Designing an antibody against the small subunit of molybdopterin synthase

How does an antibody grip a site made largely of loops, where glycines offer no side chain and hydrophobic patches lie among charged groups? That is the problem posed here by the small subunit of molybdopterin synthase.

Target sequence: MVKVEFLGPINKESLELEVKSLKELKVILGQDESLKEWLELCAISLNDEMLFDENASFKDGDKICLLPPVCGG

Starting antibody Fv: VH: EVQLVQSGAEVKKPGESLKISCKGSGYNEIIIFIGWVRQMPGKGLEWMGIINVIYGTTRYSPSFQGQVTISADKSITTAYLQWSSLKASDTAMYYCARPDADGGDHVRFLWGQGTLVTVSS VL: DIVMTQTPLSSPVTLGQPASISCRSSQSLLTIKGENMLSWLQQRPGQPPRLLIYEASNRFSGVPDRFSGSGAGTDFTLKISRVEAEDVGVYYCMQDLSPIPTFGGGTKVEIK

Predicted complex (target, then binder):
Amino acid sequence: MVKVEFLGPINKESLELEVKSLKELKVILGQDESLKEWLELCAISLNDEMLFDENASFKDGDKICLLPPVCGG
Amino acid sequence: EVQLVQSGAEVKKPGESLKISCKGSGYNEIIIFIGWVRQMPGKGLEWMGIINVIYGTTRYSPSFQGQVTISADKSITTAYLQWSSLKASDTAMYYCARPDADGGDHVRFLWGQGTLVTVSS
Amino acid sequence: DIVMTQTPLSSPVTLGQPASISCRSSQSLLTIKGENMLSWLQQRPGQPPRLLIYEASNRFSGVPDRFSGSGAGTDFTLKISRVEAEDVGVYYCMQDLSPIPTFGGGTKVEIK
């Protein structure tokens, strides 16, 4: 199980999901119409570190955050 | 002083192509998002679009979709704004801006110095 | 798109007197986290914009306390308690609730 958090203006409660990769996560989240616009743009963090690798794999207990651009400080 | 450095002013004719740049810099900083904002002479600010420099994915404001191309080269932390065929109505000041990723304490919102583009016959 | 409407278009102010700028959005800017995704920017003559207020009421670092933001939902206000000469410029509200922000039309503050 991984925990997925949605920060800033993304109006979604956190989720717990059985996913093993970023690619699989994006497929699952892409089914939600309210997330489509955000998924293309957002940065992703894994355990509070920016995730640059599109092929990243996840382990049980991992924390994933979707980080939108924000204009506030 | 300026943490986003834009390419210099341009004087062009209608029909010509143009690509202007915005280079980010900063010690131990990762620049993820760069956006482009247009300000026509004597007018307000208009958000054109935002690119995620890391993933190369771009989101355009509806009125700019198909009018310009926003791209990036993450190896040099540079975003680009590009026209295939300029019009006189493209005469404006163009700013790049760096919104920060939401994920911590309040962080900087940075603006480039602007690139003046003049398109006239 | 979320439409942002500012009033007034121009606000000539006597030095040392207050100024008040209104911003209305076409839909609520309030998130389920209780945050109003509304910013205020200042553009001094010949300069790029700079952030003054974020999330409706929070002053950005280095912004003087004579600037204050208030409001929620669809109605927001920027106040300058005592206008100084350096406050001349154009003020914009901006929503960042959607993936692409939108600006209000701007309010010019000038000394009369």

However believable they seem, all structures and binding effects here are computed, not measured. Numbering runs sequentially along each chain. Antibody residues are marked heavy or light, and all others belong to the target. Each design modifies the current lead, initially the starting antibody.

Problem: What follows from changing heavy Tyr55 to Pro in CDR-H2 and light Leu97 to Ile in CDR-L3?

Solution: The modelled interface holds about level, and the current lead stays. Proline gives up the tyrosine's hydrogen bond to the Leu51 backbone, while isoleucine rests against Pro9 as leucine does. Bonds to the Glu40 and Ile10 backbones also go, suggesting that some hydrogen bonds are dispensable.

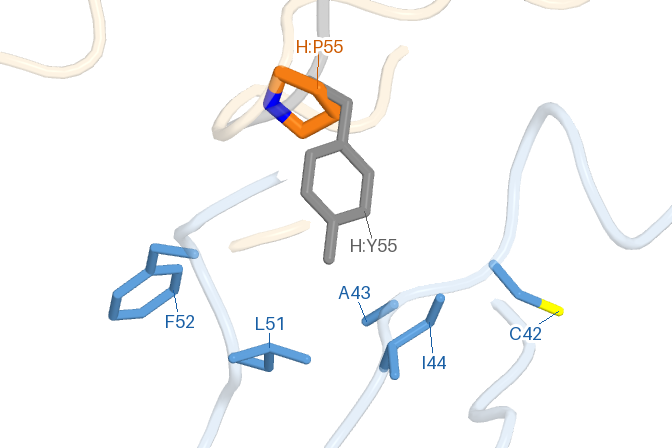
Heavy Tyr55 to Pro, with the old side chain gray, the new one orange, and target Cys42, Ala43, Ile44, Leu51 and Phe52 blue. The close-ups each come from a single predicted structure, whose polar contacts are dashed; the discussion ignores those that don't recur across predictions.

Problem: How does a design fare with heavy Val107 to Leu in CDR-H3 and light Asp96 to Leu in CDR-L3?

Solution: There is little change in the modelled interface, so neither is kept. Heavy Leu107 lies along Val70, Cys71 and Gly72 in the target's tail, which valine only grazes. Light Leu96 trades the aspartate's hydrogen bond and packing at Cys71 for contact with Val70, and heavy Asp100 loses its backbone bond to Val70. Gains and losses may cancel.

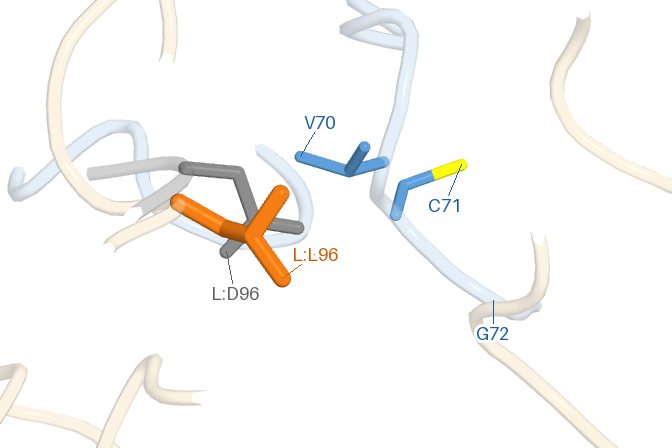
Light Asp96 to Leu, beside target Val70, Cys71 and Gly72.

Problem: What about heavy Val107 to Pro, paired with light Ile32 to Arg in CDR-L1?

Solution: The modelled interface deteriorates, and both are dropped. Arginine retains the isoleucine's contacts from Asn11 to Glu13 and adds a salt bridge to Glu13, while proline settles against Gly72. However, neighbouring light Lys33 loses hydrogen bonds to the Gly8 and Ile10 backbones, a cost the salt bridge may not repay.

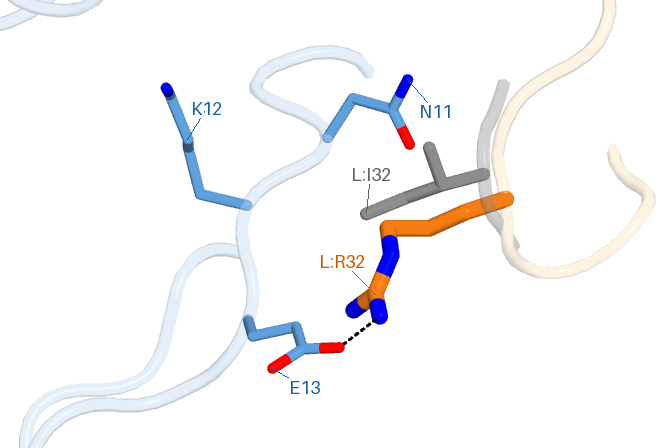
Light Ile32 to Arg, with target Asn11, Lys12 and Glu13.

Problem: What happens when two small residues grow, heavy Gly103 to Val in CDR-H3 and light Ser98 to Trp in CDR-L3?

Solution: The current lead stands, because the modelled interface deteriorates. Valine only brushes Leu67, where glycine has no lasting contact, and tryptophan skims Trp38 just as serine does. The bulk seems to buy little, while heavy Asn52 loses its bond to Cys42 and light Lys33 those to Gly8 and Ile10.

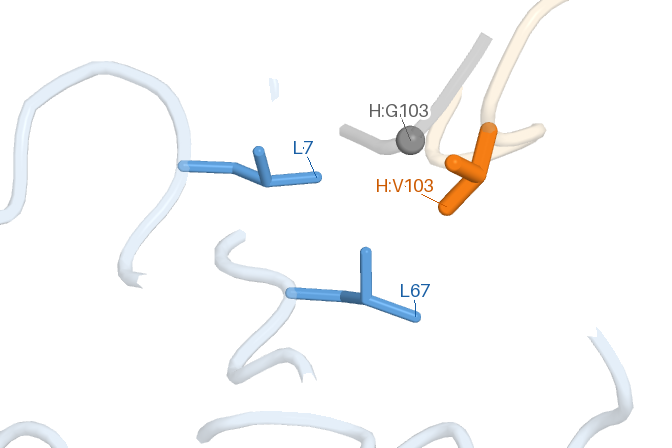
Heavy Gly103 to Val, with target Leu7 and Leu67.

Problem: What is the effect of heavy Phe33 to Met in CDR-H1 with heavy His106 to Leu in CDR-H3?

Solution: The modelled interface deteriorates sharply, and the design is discarded. No reliable bound arrangement emerges. In the current lead, heavy Phe33 covers Leu41, Cys42, Ala43, Pro68 and Pro69, whereas heavy His106 has no stable partner. A flexible methionine may replace that broad ring poorly, although the other substitution could contribute.

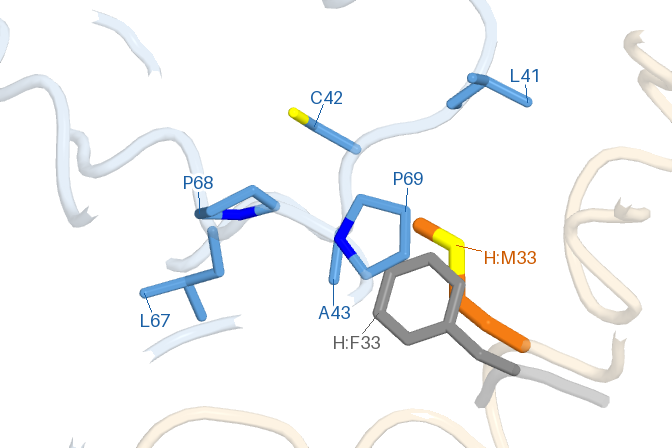
Heavy Phe33 to Met, with target Leu41 through Ala43 and Leu67 through Pro69.

Problem: How about heavy Asn52 to Asp in CDR-H2 with heavy His106 to Phe?

Solution: Here the modelled interface deteriorates severely, and neither is kept. The antibody cannot be placed with confidence. Asparagine bonds to the backbone of Leu41 and Cys42, and aspartate, though similar in shape, is charged and cannot donate a side-chain hydrogen bond. That could explain the result, but this design and the previous one also share the loss of heavy His106.

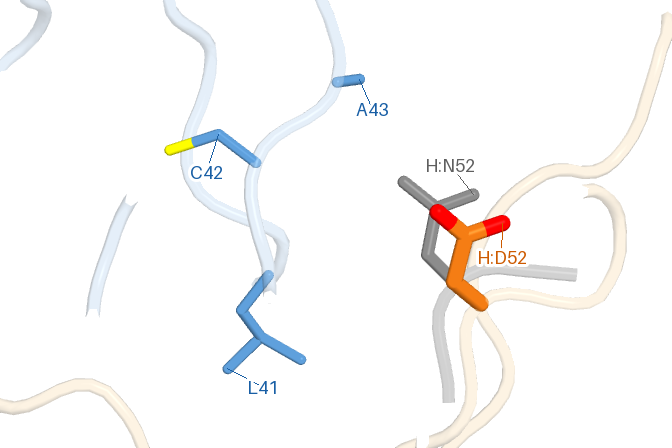
Heavy Asn52 to Asp, with target Leu41, Cys42 and Ala43.

Problem: What comes of heavy Asn52 to Ile together with heavy Asp100 to Trp in CDR-H3?

Solution: This pair makes the modelled interface deteriorate and is set aside. Isoleucine touches Leu41 and Cys42 without the asparagine's hydrogen bonds. Tryptophan meets Pro69, but the backbone bond to Val70 disappears, and heavy Phe33 slips off Leu41. New hydrophobic contact apparently fails to cover these losses.

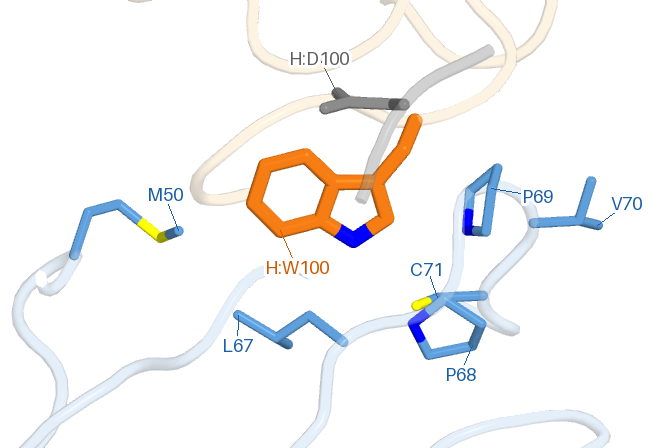
Heavy Asp100 to Trp, with target Met50 and Leu67 through Cys71.

Problem: What results from heavy Tyr55 to Lys with light Pro99 to Ile in CDR-L3?

Solution: The modelled interface improves, and this design becomes the current lead. In place of the tyrosine's bond to Leu51, lysine bonds to the backbone of Leu39, Glu40 and Cys42. Its ammonium group suits carbonyl oxygens, which may outweigh the nearby positive charge of Lys26 and the bonds lost by heavy Asn52 to Cys42 and heavy Asp100 to Val70. Light Ile99 keeps the proline's contacts with Glu37 and Trp38 and may also contribute.

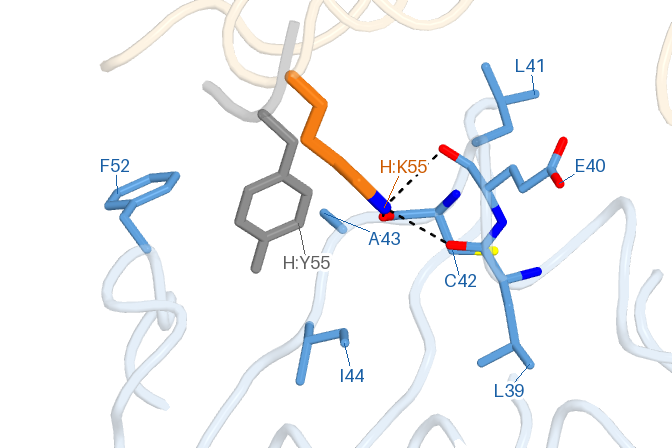
Heavy Tyr55 to Lys, with target Leu39 through Ile44 and Phe52.

Problem: What if light Ile32 to Asp accompanies the reversal of light Ile99 to Pro?

Solution: The modelled interface deteriorates, so both isoleucines stay. Aspartate preserves the backbone hydrogen bond to Asn11 but lets go of Lys12 and Glu13, perhaps repelled by the glutamate. Proline retains Trp38 but not Glu37, and heavy Arg59 loses its salt bridge to Glu40.

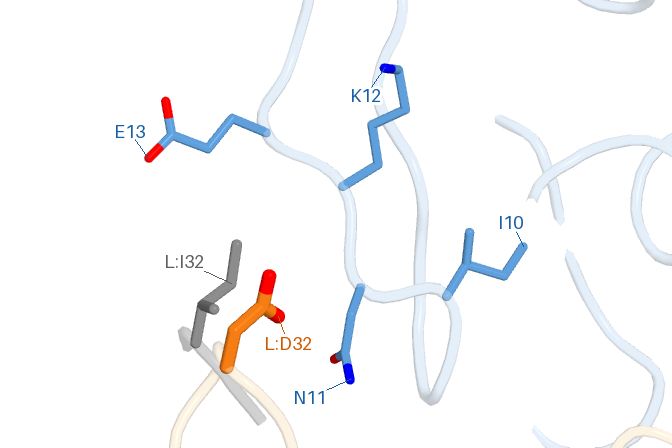
Light Ile32 to Asp, with target Ile10 through Glu13.

Problem: How does light Ile99 to Pro fare alongside heavy Val107 to Tyr instead?

Solution: Again the modelled interface deteriorates, leaving the current lead in place. Neither valine nor tyrosine holds the target steadily, and proline still meets Glu37 and Trp38. Heavy Ile32 leaves Phe52, however, and the bridge from heavy Arg59 to Glu40 breaks once more, hinting that light Ile99 supports it in this setting.

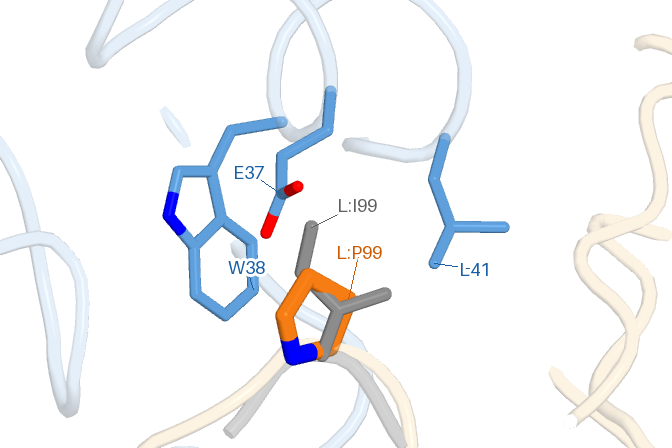
Light Ile99 to Pro, with target Glu37, Trp38 and Leu41.

Problem: And what does heavy Val107 to Tyr do with light Ile32 to Asp?

Solution: With this pairing too, the modelled interface deteriorates, and nothing is carried forward. Tyrosine, like valine, finds no lasting partner, while aspartate again gives up Lys12 and Glu13. The repeated loss suggests that the isoleucine's packing along this loop matters.

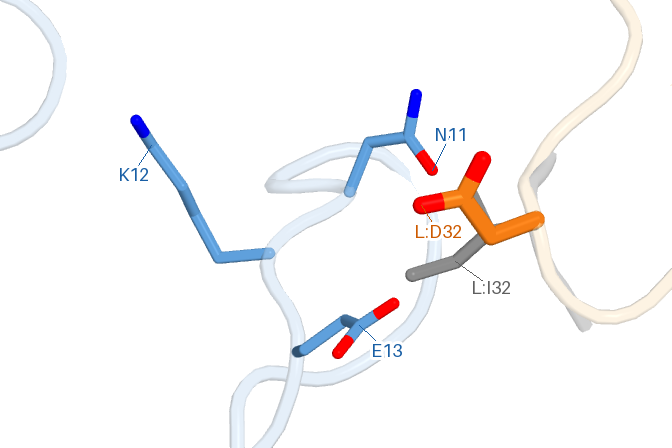
Light Ile32 to Asp, beside target Asn11, Lys12 and Glu13.

Problem: What happens on exchanging isomers, heavy Ile51 to Leu in CDR-H2 and light Leu97 to Ile?

Solution: The modelled interface deteriorates, and both are rejected. Before and after, the heavy residue grazes Leu41 and the light residue sits against Pro9. The contacts do not explain this result.

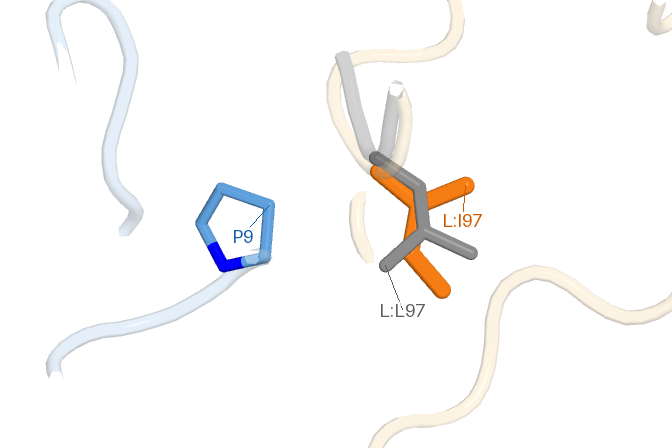
Light Leu97 to Ile, with target Pro9.

Problem: Where do heavy Ile30 to Phe in CDR-H1 and light Glu55 to Thr in CDR-L2 take the design?

Solution: The modelled interface is essentially unchanged, and the current lead remains. Phenylalanine meets Phe52 as isoleucine does. Threonine exchanges the glutamate's hydrogen bond to the Gly73 backbone for contact with Gly72. With packing both gained and lost elsewhere, the trade looks even.

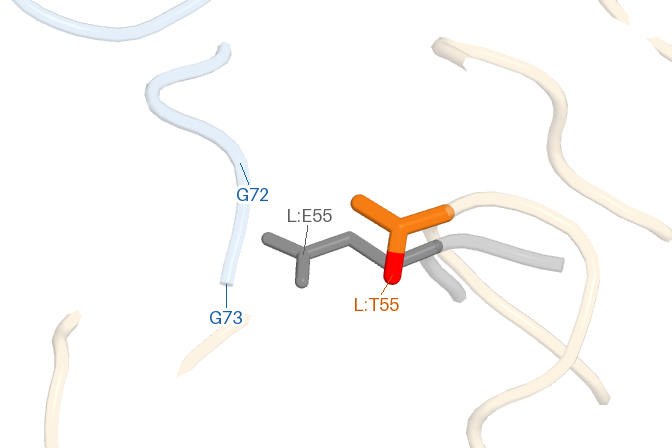
Light Glu55 to Thr, with target Gly72 and Gly73.

Problem: What follows from heavy Pro99 to Ile in CDR-H3 and light Leu97 to Phe?

Solution: Neither is adopted, as the modelled interface stays much the same. Isoleucine reproduces the proline's contacts with Pro69 and Val70. Phenylalanine only skims Pro9, Asn11 and Trp38, whereas leucine presses against Pro9, so the larger side chain seems to fit no more closely.

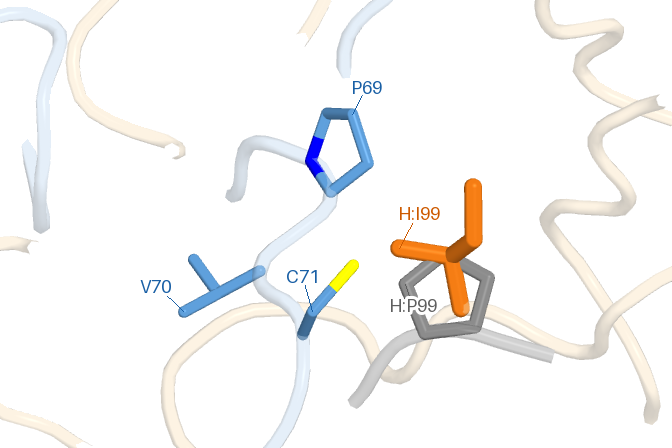
Heavy Pro99 to Ile, with target Pro69, Val70 and Cys71.

Problem: What is the result of heavy Val107 to Tyr with light Met37 to Trp in CDR-L1?

Solution: Together they make the modelled interface improve, and both enter the current lead. Methionine makes only glancing contacts, but tryptophan spans Gly8, Pro9, Val70 and Gly72. Tyrosine reaches Val70 and Gly72, where valine has no steady hold. Light Lys33 regains bonds to Gly8 and Ile10, though heavy Ile30 and heavy Ile32 leave Phe52. Flat rings can lie close against glycine backbone, and since this tyrosine finds no partner in earlier designs, the tryptophan may help it engage.

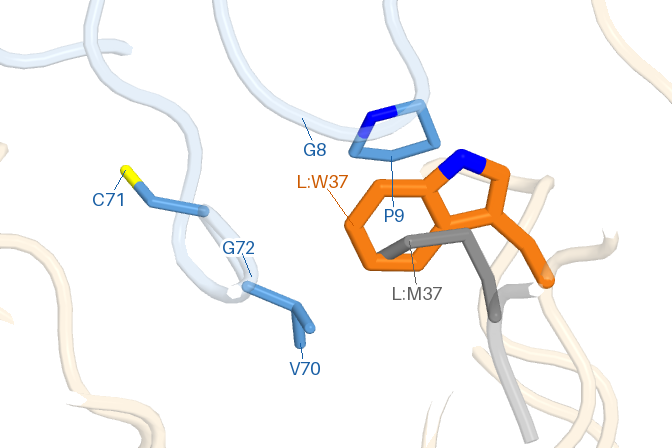
Light Met37 to Trp, with target Gly8, Pro9 and Val70 through Gly72.

Problem: How does the design respond to heavy Lys55 to Leu and light Ser98 to Phe?

Solution: Its modelled interface deteriorates, so lysine and serine remain. Leucine cannot make the lysine's hydrogen bonds to Leu39, Glu40 and Cys42, and scarcely reaches that stretch. Phenylalanine, like serine, only brushes Trp38. The missing bonds are a likely cause, despite new contacts elsewhere with Val70 and Cys71.

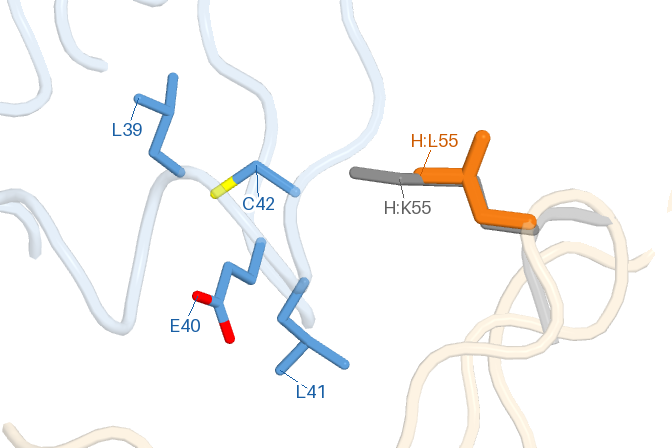
Heavy Lys55 to Leu, with target Leu39 through Cys42.

Problem: What comes of heavy Pro99 to Leu with light Ser39 to Gly in CDR-L1?

Solution: The modelled interface improves, and both are kept. Where proline touches just Pro69, leucine extends over Val70 and Cys71 and bonds backbone to backbone with Val70, plausibly helped by the amide hydrogen that proline lacks. Isoleucine also has that hydrogen yet brings no gain in its design, so shape or the partner substitution probably matters. Glycine forms a backbone bond with Gly73 where serine has no lasting contact, perhaps by making room. Light Tyr54 and light Glu55 also engage Gly72.

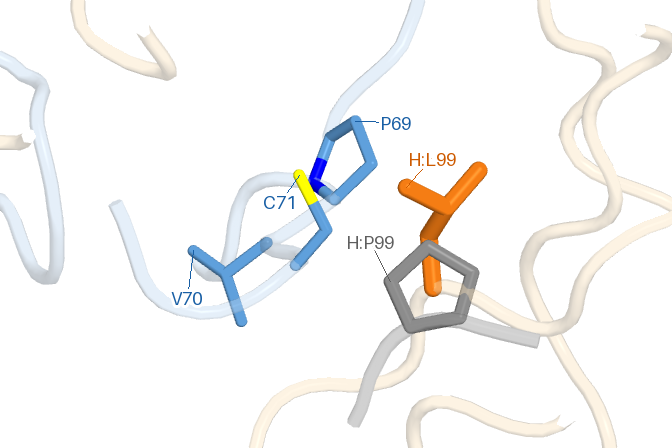
Heavy Pro99 to Leu, with target Pro69, Val70 and Cys71.

This last design is the best overall, with a confidently modelled interface that improves greatly on the start. It carries heavy Tyr55 to Lys, heavy Pro99 to Leu, heavy Val107 to Tyr, light Met37 to Trp, light Ser39 to Gly and light Pro99 to Ile.

Final sequence: VH: EVQLVQSGAEVKKPGESLKISCKGSGYNEIIIFIGWVRQMPGKGLEWMGIINVIKGTTRYSPSFQGQVTISADKSITTAYLQWSSLKASDTAMYYCARLDADGGDHYRFLWGQGTLVTVSS VL: DIVMTQTPLSSPVTLGQPASISCRSSQSLLTIKGENWLGWLQQRPGQPPRLLIYEASNRFSGVPDRFSGSGAGTDFTLKISRVEAEDVGVYYCMQDLSIIPTFGGGTKVEIK

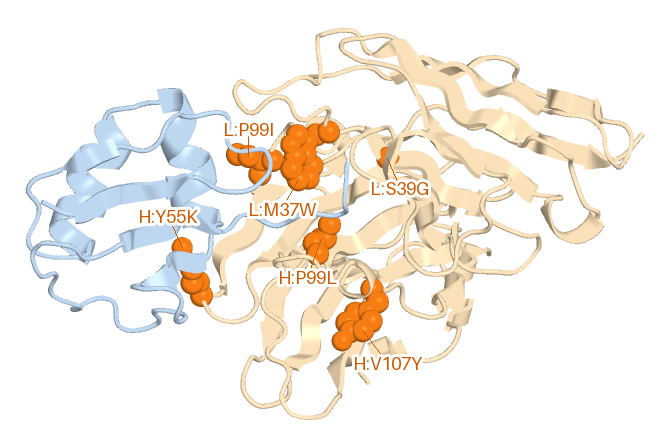
The whole final complex, with the target pale blue, the antibody pale orange and side chains that differ from the start as orange spheres.

The predictions favor a binder that hydrogen-bonds to this target's exposed backbone and packs closely beside it, although paired substitutions leave individual credit uncertain. From Leu39 to Ala43, that means donors at heavy Asn52 and heavy Lys55, a positive heavy Arg59 facing Glu40, and the broad ring of heavy Phe33. Along the tail, it means aliphatic heavy Leu99, aromatic light Trp37, tiny light Gly39 and polar light Asp96. Heavy Tyr107 is less certain, as it is not among the final contacts. Branched hydrophobic residues suit light Ile32, along Asn11 to Glu13, and light Ile99, against Glu37 and Trp38, while light Lys33 donates to the backbone around Gly8.

The predictions disfavor designs that remove those heavy-chain donors, put a charge in place of light Ile32, or add bulk that hardly reaches the target, as at light Ser98. The steepest losses come with replacing heavy His106 alongside heavy Phe33 or heavy Asn52, which argues for leaving all three alone.